Biochemist: The target is an outer membrane lipoprotein BamD-like domain-containing protein from Nitrospirota: MKRVAAWMIPSLLLVLTACGPDQAAQLLETAQFEERQTNKAHARELYEEILRHYPDSPAAKTARTRLTELADKP

The starting nanobody, numbered sequentially along its chain, is: QVQLVESGGGLVQAGGSLRLSCTASGRTGNIPFAAWFRQAPGKEREFLATVDTEGNTSYYMDSVKGRFTISRDKGKNTVYLQMDSLKPEDTAVYYCTADFTETSDRAYWGQGTQVTVSS

Predicted complex (target, then binder):
Amino acid sequence: MKRVAAWMIPSLLLVLTACGPDQAAQLLETAQFEERQTNKAHARELYEEILRHYPDSPAAKTARTRLTELADKP
Amino acid sequence: QVQLVESGGGLVQAGGSLRLSCTASGRTGNIPFAAWFRQAPGKEREFLATVDTEGNTSYYMDSVKGRFTISRDKGKNTVYLQMDSLKPEDTAVYYCTADFTETSDRAYWGQGTQVTVSS
């Protein structure tokens, strides 16, 4: 039982590591995809999420830039 | 080395106004992609607003939209945050940050300025 849980942990950690440490990067990729699909409202929400939860990340730098480009000028 | 310095914080009554300044020392010219954040005690940092390098386009989170205005002097090393209709929940340390693209992927942060809004 304990050994089965230990073997599962490496697989779970791989999934969490792919999502967790790079969560900001994954949000950024999704936001950029949504923007390319012209779903600007959803892209904005994702960029805001990056800034809310990952303000120190490299993705936050990009999110700030994209938000100013997406701002409604008219 | 570039250093961001925030100023203009203080104690103000609810409904009042403050104007924060952020100045980059050790650099001349525009502060690229400037933004303001705040952090209340026991809370995570909160993004508030950002302005493009030219100062022409800005973006605001809904919590401050219509009350706060980010601006810059074109060609200057100073960015401002005008805060109007202040509420007690605006009490926080306010931070300026900027992304100097030539220096890699690291954002620069100031030390912060305290804003306290009393009821």

Structural biologist: Every structure and binding effect here is computed, with nothing measured in an assay.

Biochemist: The binder's D52, in CDR2, grazes target T68, while Y59 lies against target R44, E48 and L67 and hydrogen-bonds to E48. Does binding survive D52→E/Y59→D intact?

Structural biologist: No, it is predicted to weaken, and no reliable pose emerges. Aspartate would replace a broad ring with negative charge near target E48, though either mutation could be responsible.

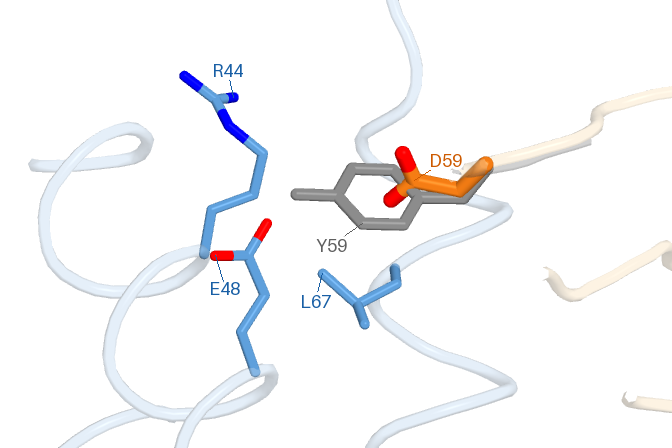
Y59→D overlaid on the earlier pose beside target R44, E48 and L67, with the old side chain gray, the new orange and target residues blue. Only one of the repeated predictions is pictured each time, with dashes for its possible hydrogen bonds; the text follows the consensus of the predictions, so the two can differ.

Biochemist: In CDR3, D99 touches target K61 and salt-bridges to R64; S104 makes a backbone hydrogen bond with K61. Is D99→W/S104→N predicted to strengthen or weaken binding?

Structural biologist: Neither; it stays about level. W99 rests against target R64, N104 only brushes K61, and binder R45 loses its salt bridge to target D56. New packing, including binder F33 against R64, may compensate.

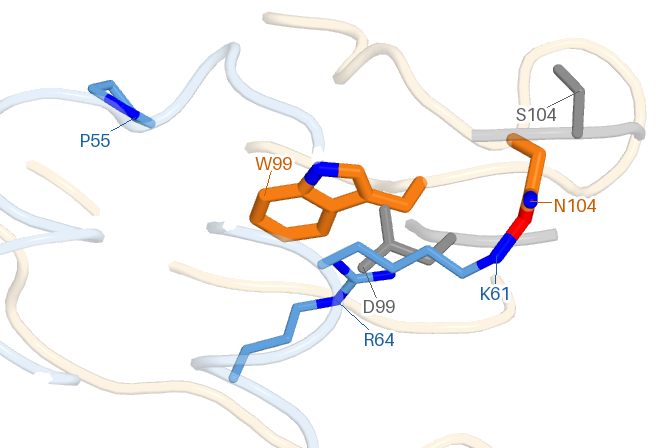
D99→W/S104→N with target P55, K61 and R64.

Biochemist: Could D52→N/Y59→L, changing the light contact with target T68 and the ring against R44, E48 and L67, cost some grip?

Structural biologist: Yes, the predicted grip loosens, and the placement is uncertain. Leucine is hydrophobic but cannot hydrogen-bond to target E48, which may matter, although N52 could contribute.

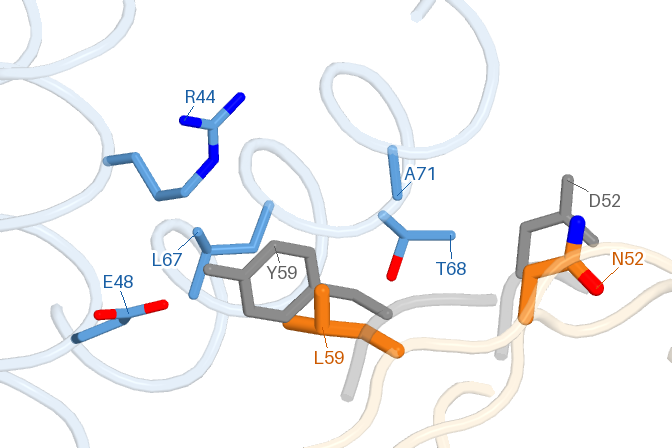
D52→N/Y59→L with target R44, E48, L67, T68 and A71.

Biochemist: F33, in CDR1, leans on target T65, and S104 has its backbone bond to K61. Is F33→T/S104→P likely to gain or lose affinity?

Structural biologist: Likely to gain, and it becomes the running best. T33 skims target R64 and T65, and P104 keeps the backbone bond. Binder D52 settles against target T68, and binder R106 adds a backbone bond with K61. A smaller residue 33 or a stiffer CDR3 could explain it.

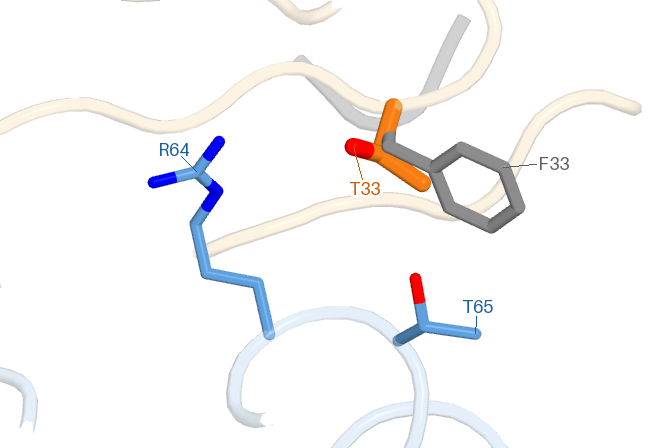
F33→T with target R64 and T65.

Biochemist: Y59 still meets target R44, E48 and L67, and D99 meets K61 and R64. Does Y59→R/D99→E weaken or strengthen the association?

Structural biologist: It weakens it greatly in the prediction, leaving no trustworthy pose. Arginine might pair with target E48 but would also approach R44, and glutamate lengthens an established salt-bridge partner. Their effects can't be separated.

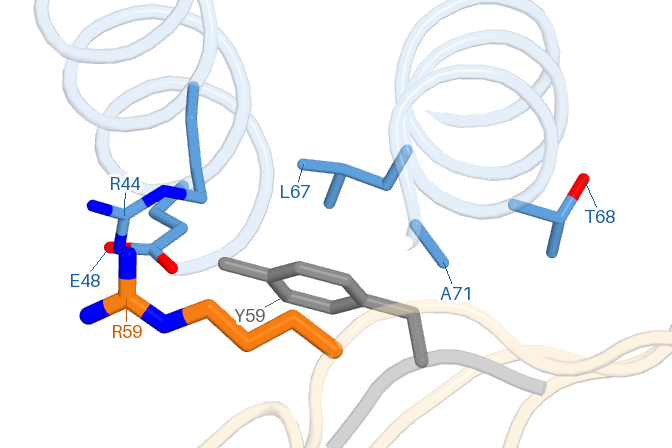
Y59→R overlaid on the earlier pose beside target R44, E48, L67, T68 and A71.

Biochemist: What is the expected affinity change for D99→Y/P104→K, replacing the salt bridge to target R64 and the proline bonded to K61?

Structural biologist: None to speak of. Y99 lies along target K61 and R64 and hydrogen-bonds to the backbone of target S57. K104 hardly reaches K61, and binder R106 loses its bond there. Aromatic packing may again substitute for the charge pair.

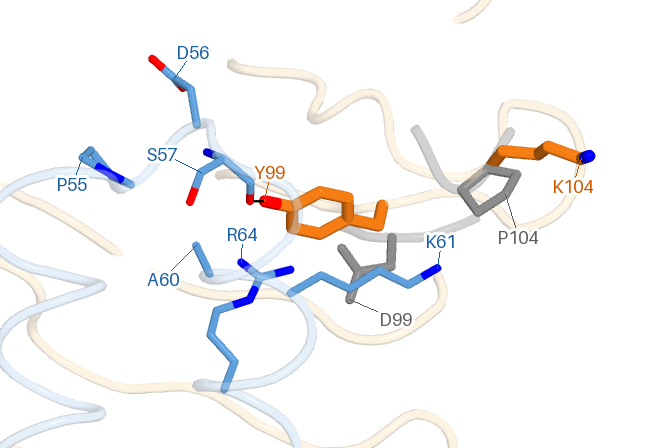
D99→Y/P104→K with target S57, K61 and R64.

Biochemist: P32, in CDR1, has no stable target contact, and S58, in CDR2, grazes target A71. Does binding survive P32→I/S58→A intact?

Structural biologist: Yes, and it is predicted to improve, so both mutations join the running best. Neither gains contacts, but binder T33 now hydrogen-bonds to target R64, while R106 loses its bond to K61. The benefit is probably indirect, perhaps through loop shape.

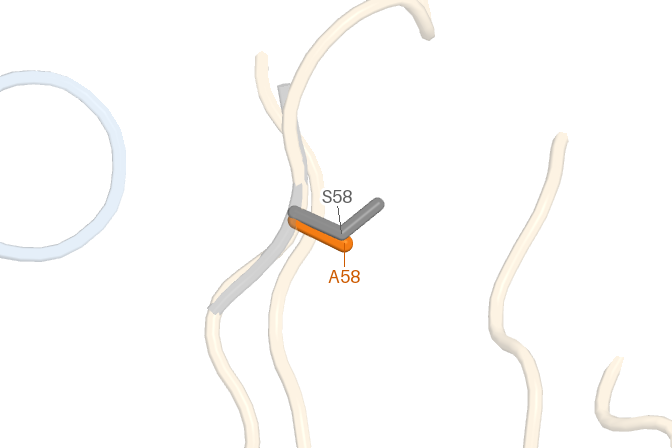
S58→A, with no target residue close enough to draw.

Biochemist: A98, in CDR3, makes no consistent target contact. Is A98→S predicted to strengthen or weaken binding?

Structural biologist: Neither, so alanine stays. The added hydroxyl finds no steady partner on the target, which presumably explains the indifference.

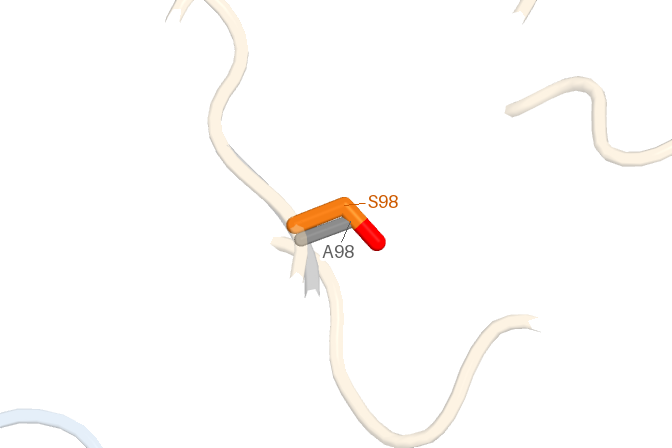
A98→S, with no target residue near enough to show.

Biochemist: D52 sits against target T68. Could D52→S cost some grip?

Structural biologist: No, the predicted grip tightens, making this the running best. S52 keeps the contact and adds a hydrogen bond to T68. Binder T33 packs against target R64, and binder E54 against T65, though near the like-charged E69. A small, neutral hydroxyl seems to suit this threonine neighbor.

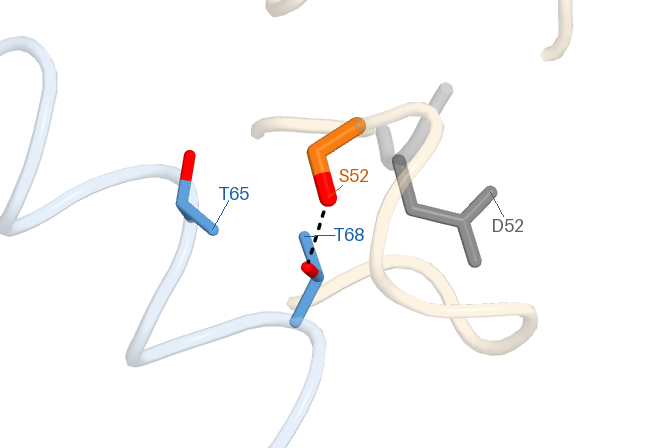
D52→S with target T65 and T68.

Biochemist: N56, in CDR2, has a backbone bond with target D72, and D99 pairs with R64. Is N56→D/D99→E likely to gain or lose affinity?

Structural biologist: Likely to lose a great deal, even though E99 salt-bridges to both target K61 and R64. Binder D56 disengages, binder T57 loses its backbone bond with D72, and T33 and E54 lose packing. Repulsion from D72 is plausible, but the longer glutamate may also displace the binder.

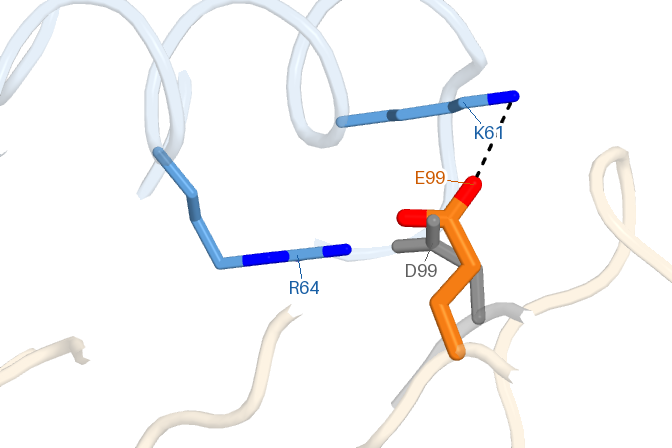
D99→E with target K61 and R64.

Biochemist: Does Y59→F/D99→S, removing the hydroxyl near target E48 and the charge facing R64, weaken or strengthen the association?

Structural biologist: It is predicted to weaken it sharply, with no dependable arrangement. Phenylalanine cannot hydrogen-bond, and serine offers neither charge nor a broad surface, so two anchors may go at once.

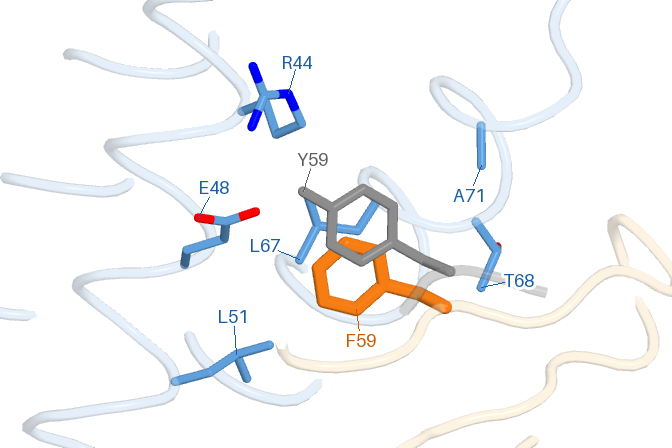
Y59→F with target R44, E48, L51 and L67.

Biochemist: Neither T53, in CDR2, nor A98 steadily touches the target. What is the expected affinity change for T53→W/A98→S?

Structural biologist: An increase, and both enter the running best. W53 makes no lasting contact and S98 just brushes target R64. Binder R106 regains its bond to K61, while S52 loses its hydrogen bond and E54 moves away from target T65 and E69. S98 alone was neutral earlier, hinting at tryptophan, but the contacts don't clearly explain the gain.

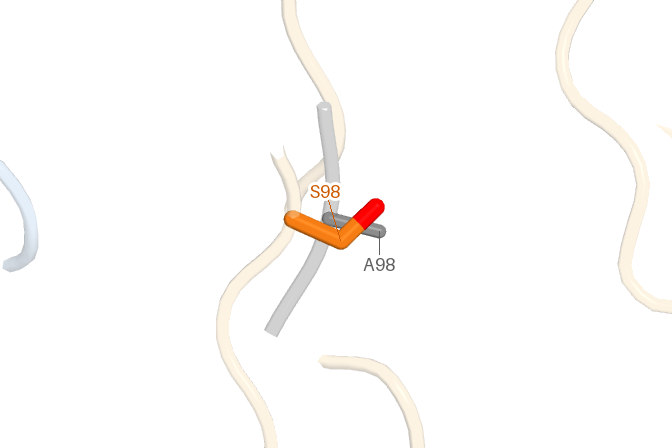
A98→S, with no target residue within drawing range.

Biochemist: T50, in CDR2, rests against target R64, and R106, in CDR3, has that backbone bond with K61. Does binding survive T50→W/R106→K intact?

Structural biologist: No, predicted binding drops steeply and the pose becomes unclear. Tryptophan may be too bulky beside the target helix, though the lysine can't be ruled out.

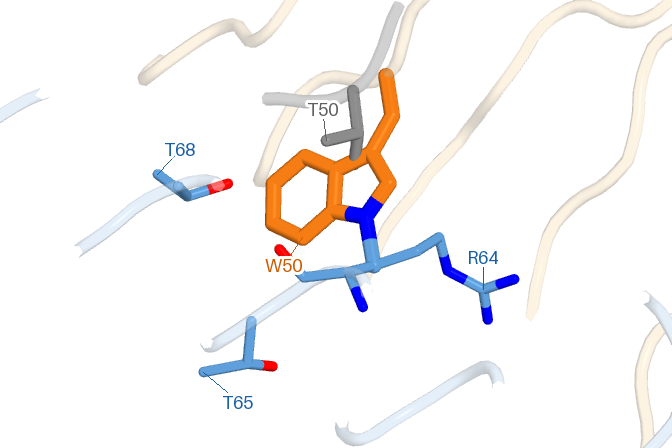
T50→W with target R64, T65 and T68.

Biochemist: T57, in CDR2, contacts target A71 and D72; T97, in CDR3, grazes R64. Is T57→L/T97→N predicted to strengthen or weaken binding?

Structural biologist: To weaken it considerably. L57 meets target T68 and D72, and N97 hydrogen-bonds to R64, but binder R106 loses its bond to K61. The larger side chains may shift the fit, though these contacts hardly account for so large a loss.

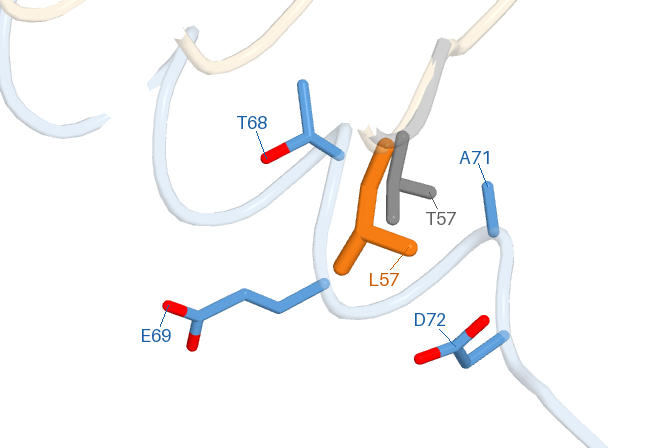
T57→L with target T68, A71 and D72.

Biochemist: P104 bonds through its backbone to target K61. Could P104→F cost some grip?

Structural biologist: Yes, the modelled grip loosens. F104 only skims K61, and although binder F100 gains a backbone bond there, R106 loses its own and T33 loses its bond to target R64. Proline may help shape CDR3, although lysine was tolerated alongside Y99.

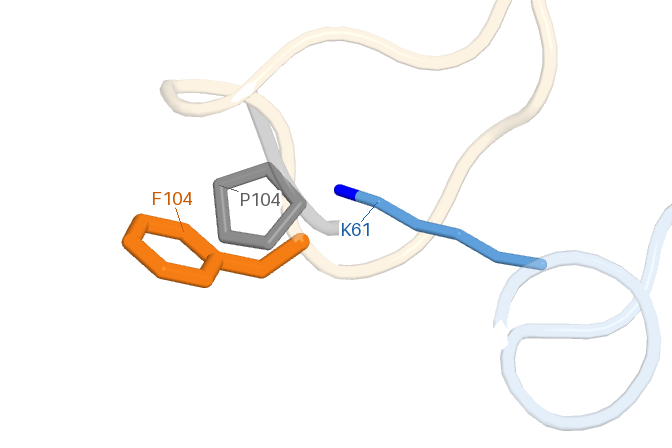
P104→F with target K61.

Biochemist: D99 touches target K61 and salt-bridges to R64. Is D99→R likely to gain or lose affinity?

Structural biologist: Likely to lose heavily, with no credible pose. This single mutation puts positive charge beside two positive target residues, so repulsion is the natural inference.

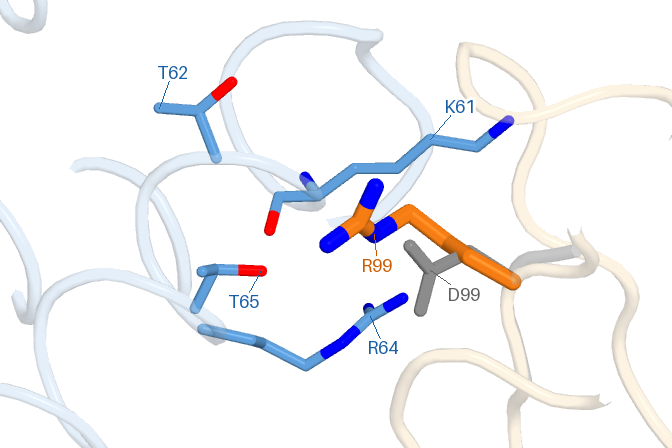
D99→R overlaid on the earlier pose beside target K61, T62, R64 and T65.

Biochemist: Which design comes out best, and what does this target want?

Structural biologist: The best, predicted to bind far better than the start and with a confidently modelled interface, carries P32→I/F33→T/D52→S/T53→W/S58→A/A98→S/S104→P: QVQLVESGGGLVQAGGSLRLSCTASGRTGNIITAAWFRQAPGKEREFLATVSWEGNTAYYMDSVKGRFTISRDKGKNTVYLQMDSLKPEDTAVYYCTSDFTETPDRAYWGQGTQVTVSS

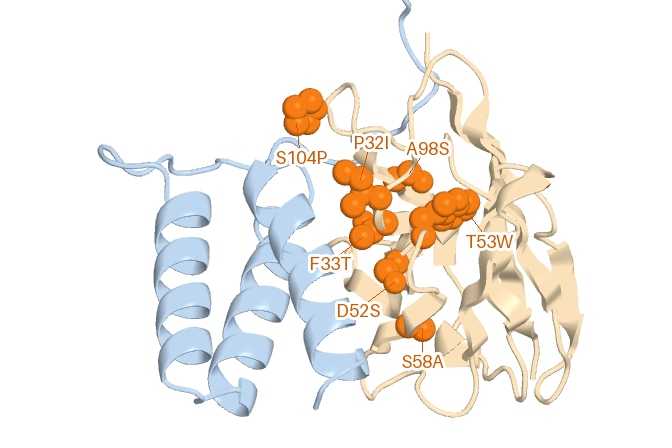
The final complex, with the target pale blue, the binder pale orange and side chains differing from the start as orange spheres.

Structural biologist: The predictions favor keeping binder Y59 across target R44, E48 and L67; every replacement fared worse, though always with a second mutation. Target K61 and R64 suit aspartate at binder 99, with aromatics tolerated in paired changes, while the backbone of binder T103, P104 and R106 holds K61.

Along target R64 to D72, small hydroxyl side chains are favored: binder T33, T50, S52 and T57. The framework contributes too, though it was never varied. Binder F37 and W109 cover target P55, R45 and W109 engage target D56, F47 meets L51, and M61 meets E48.

The predictions argue against arginine at binder 99 and phenylalanine at 104. Less certainly, since they came in pairs, they also disfavor glutamate or serine at 99, bulk at 50 or 57, and an acid at 56 facing target D72.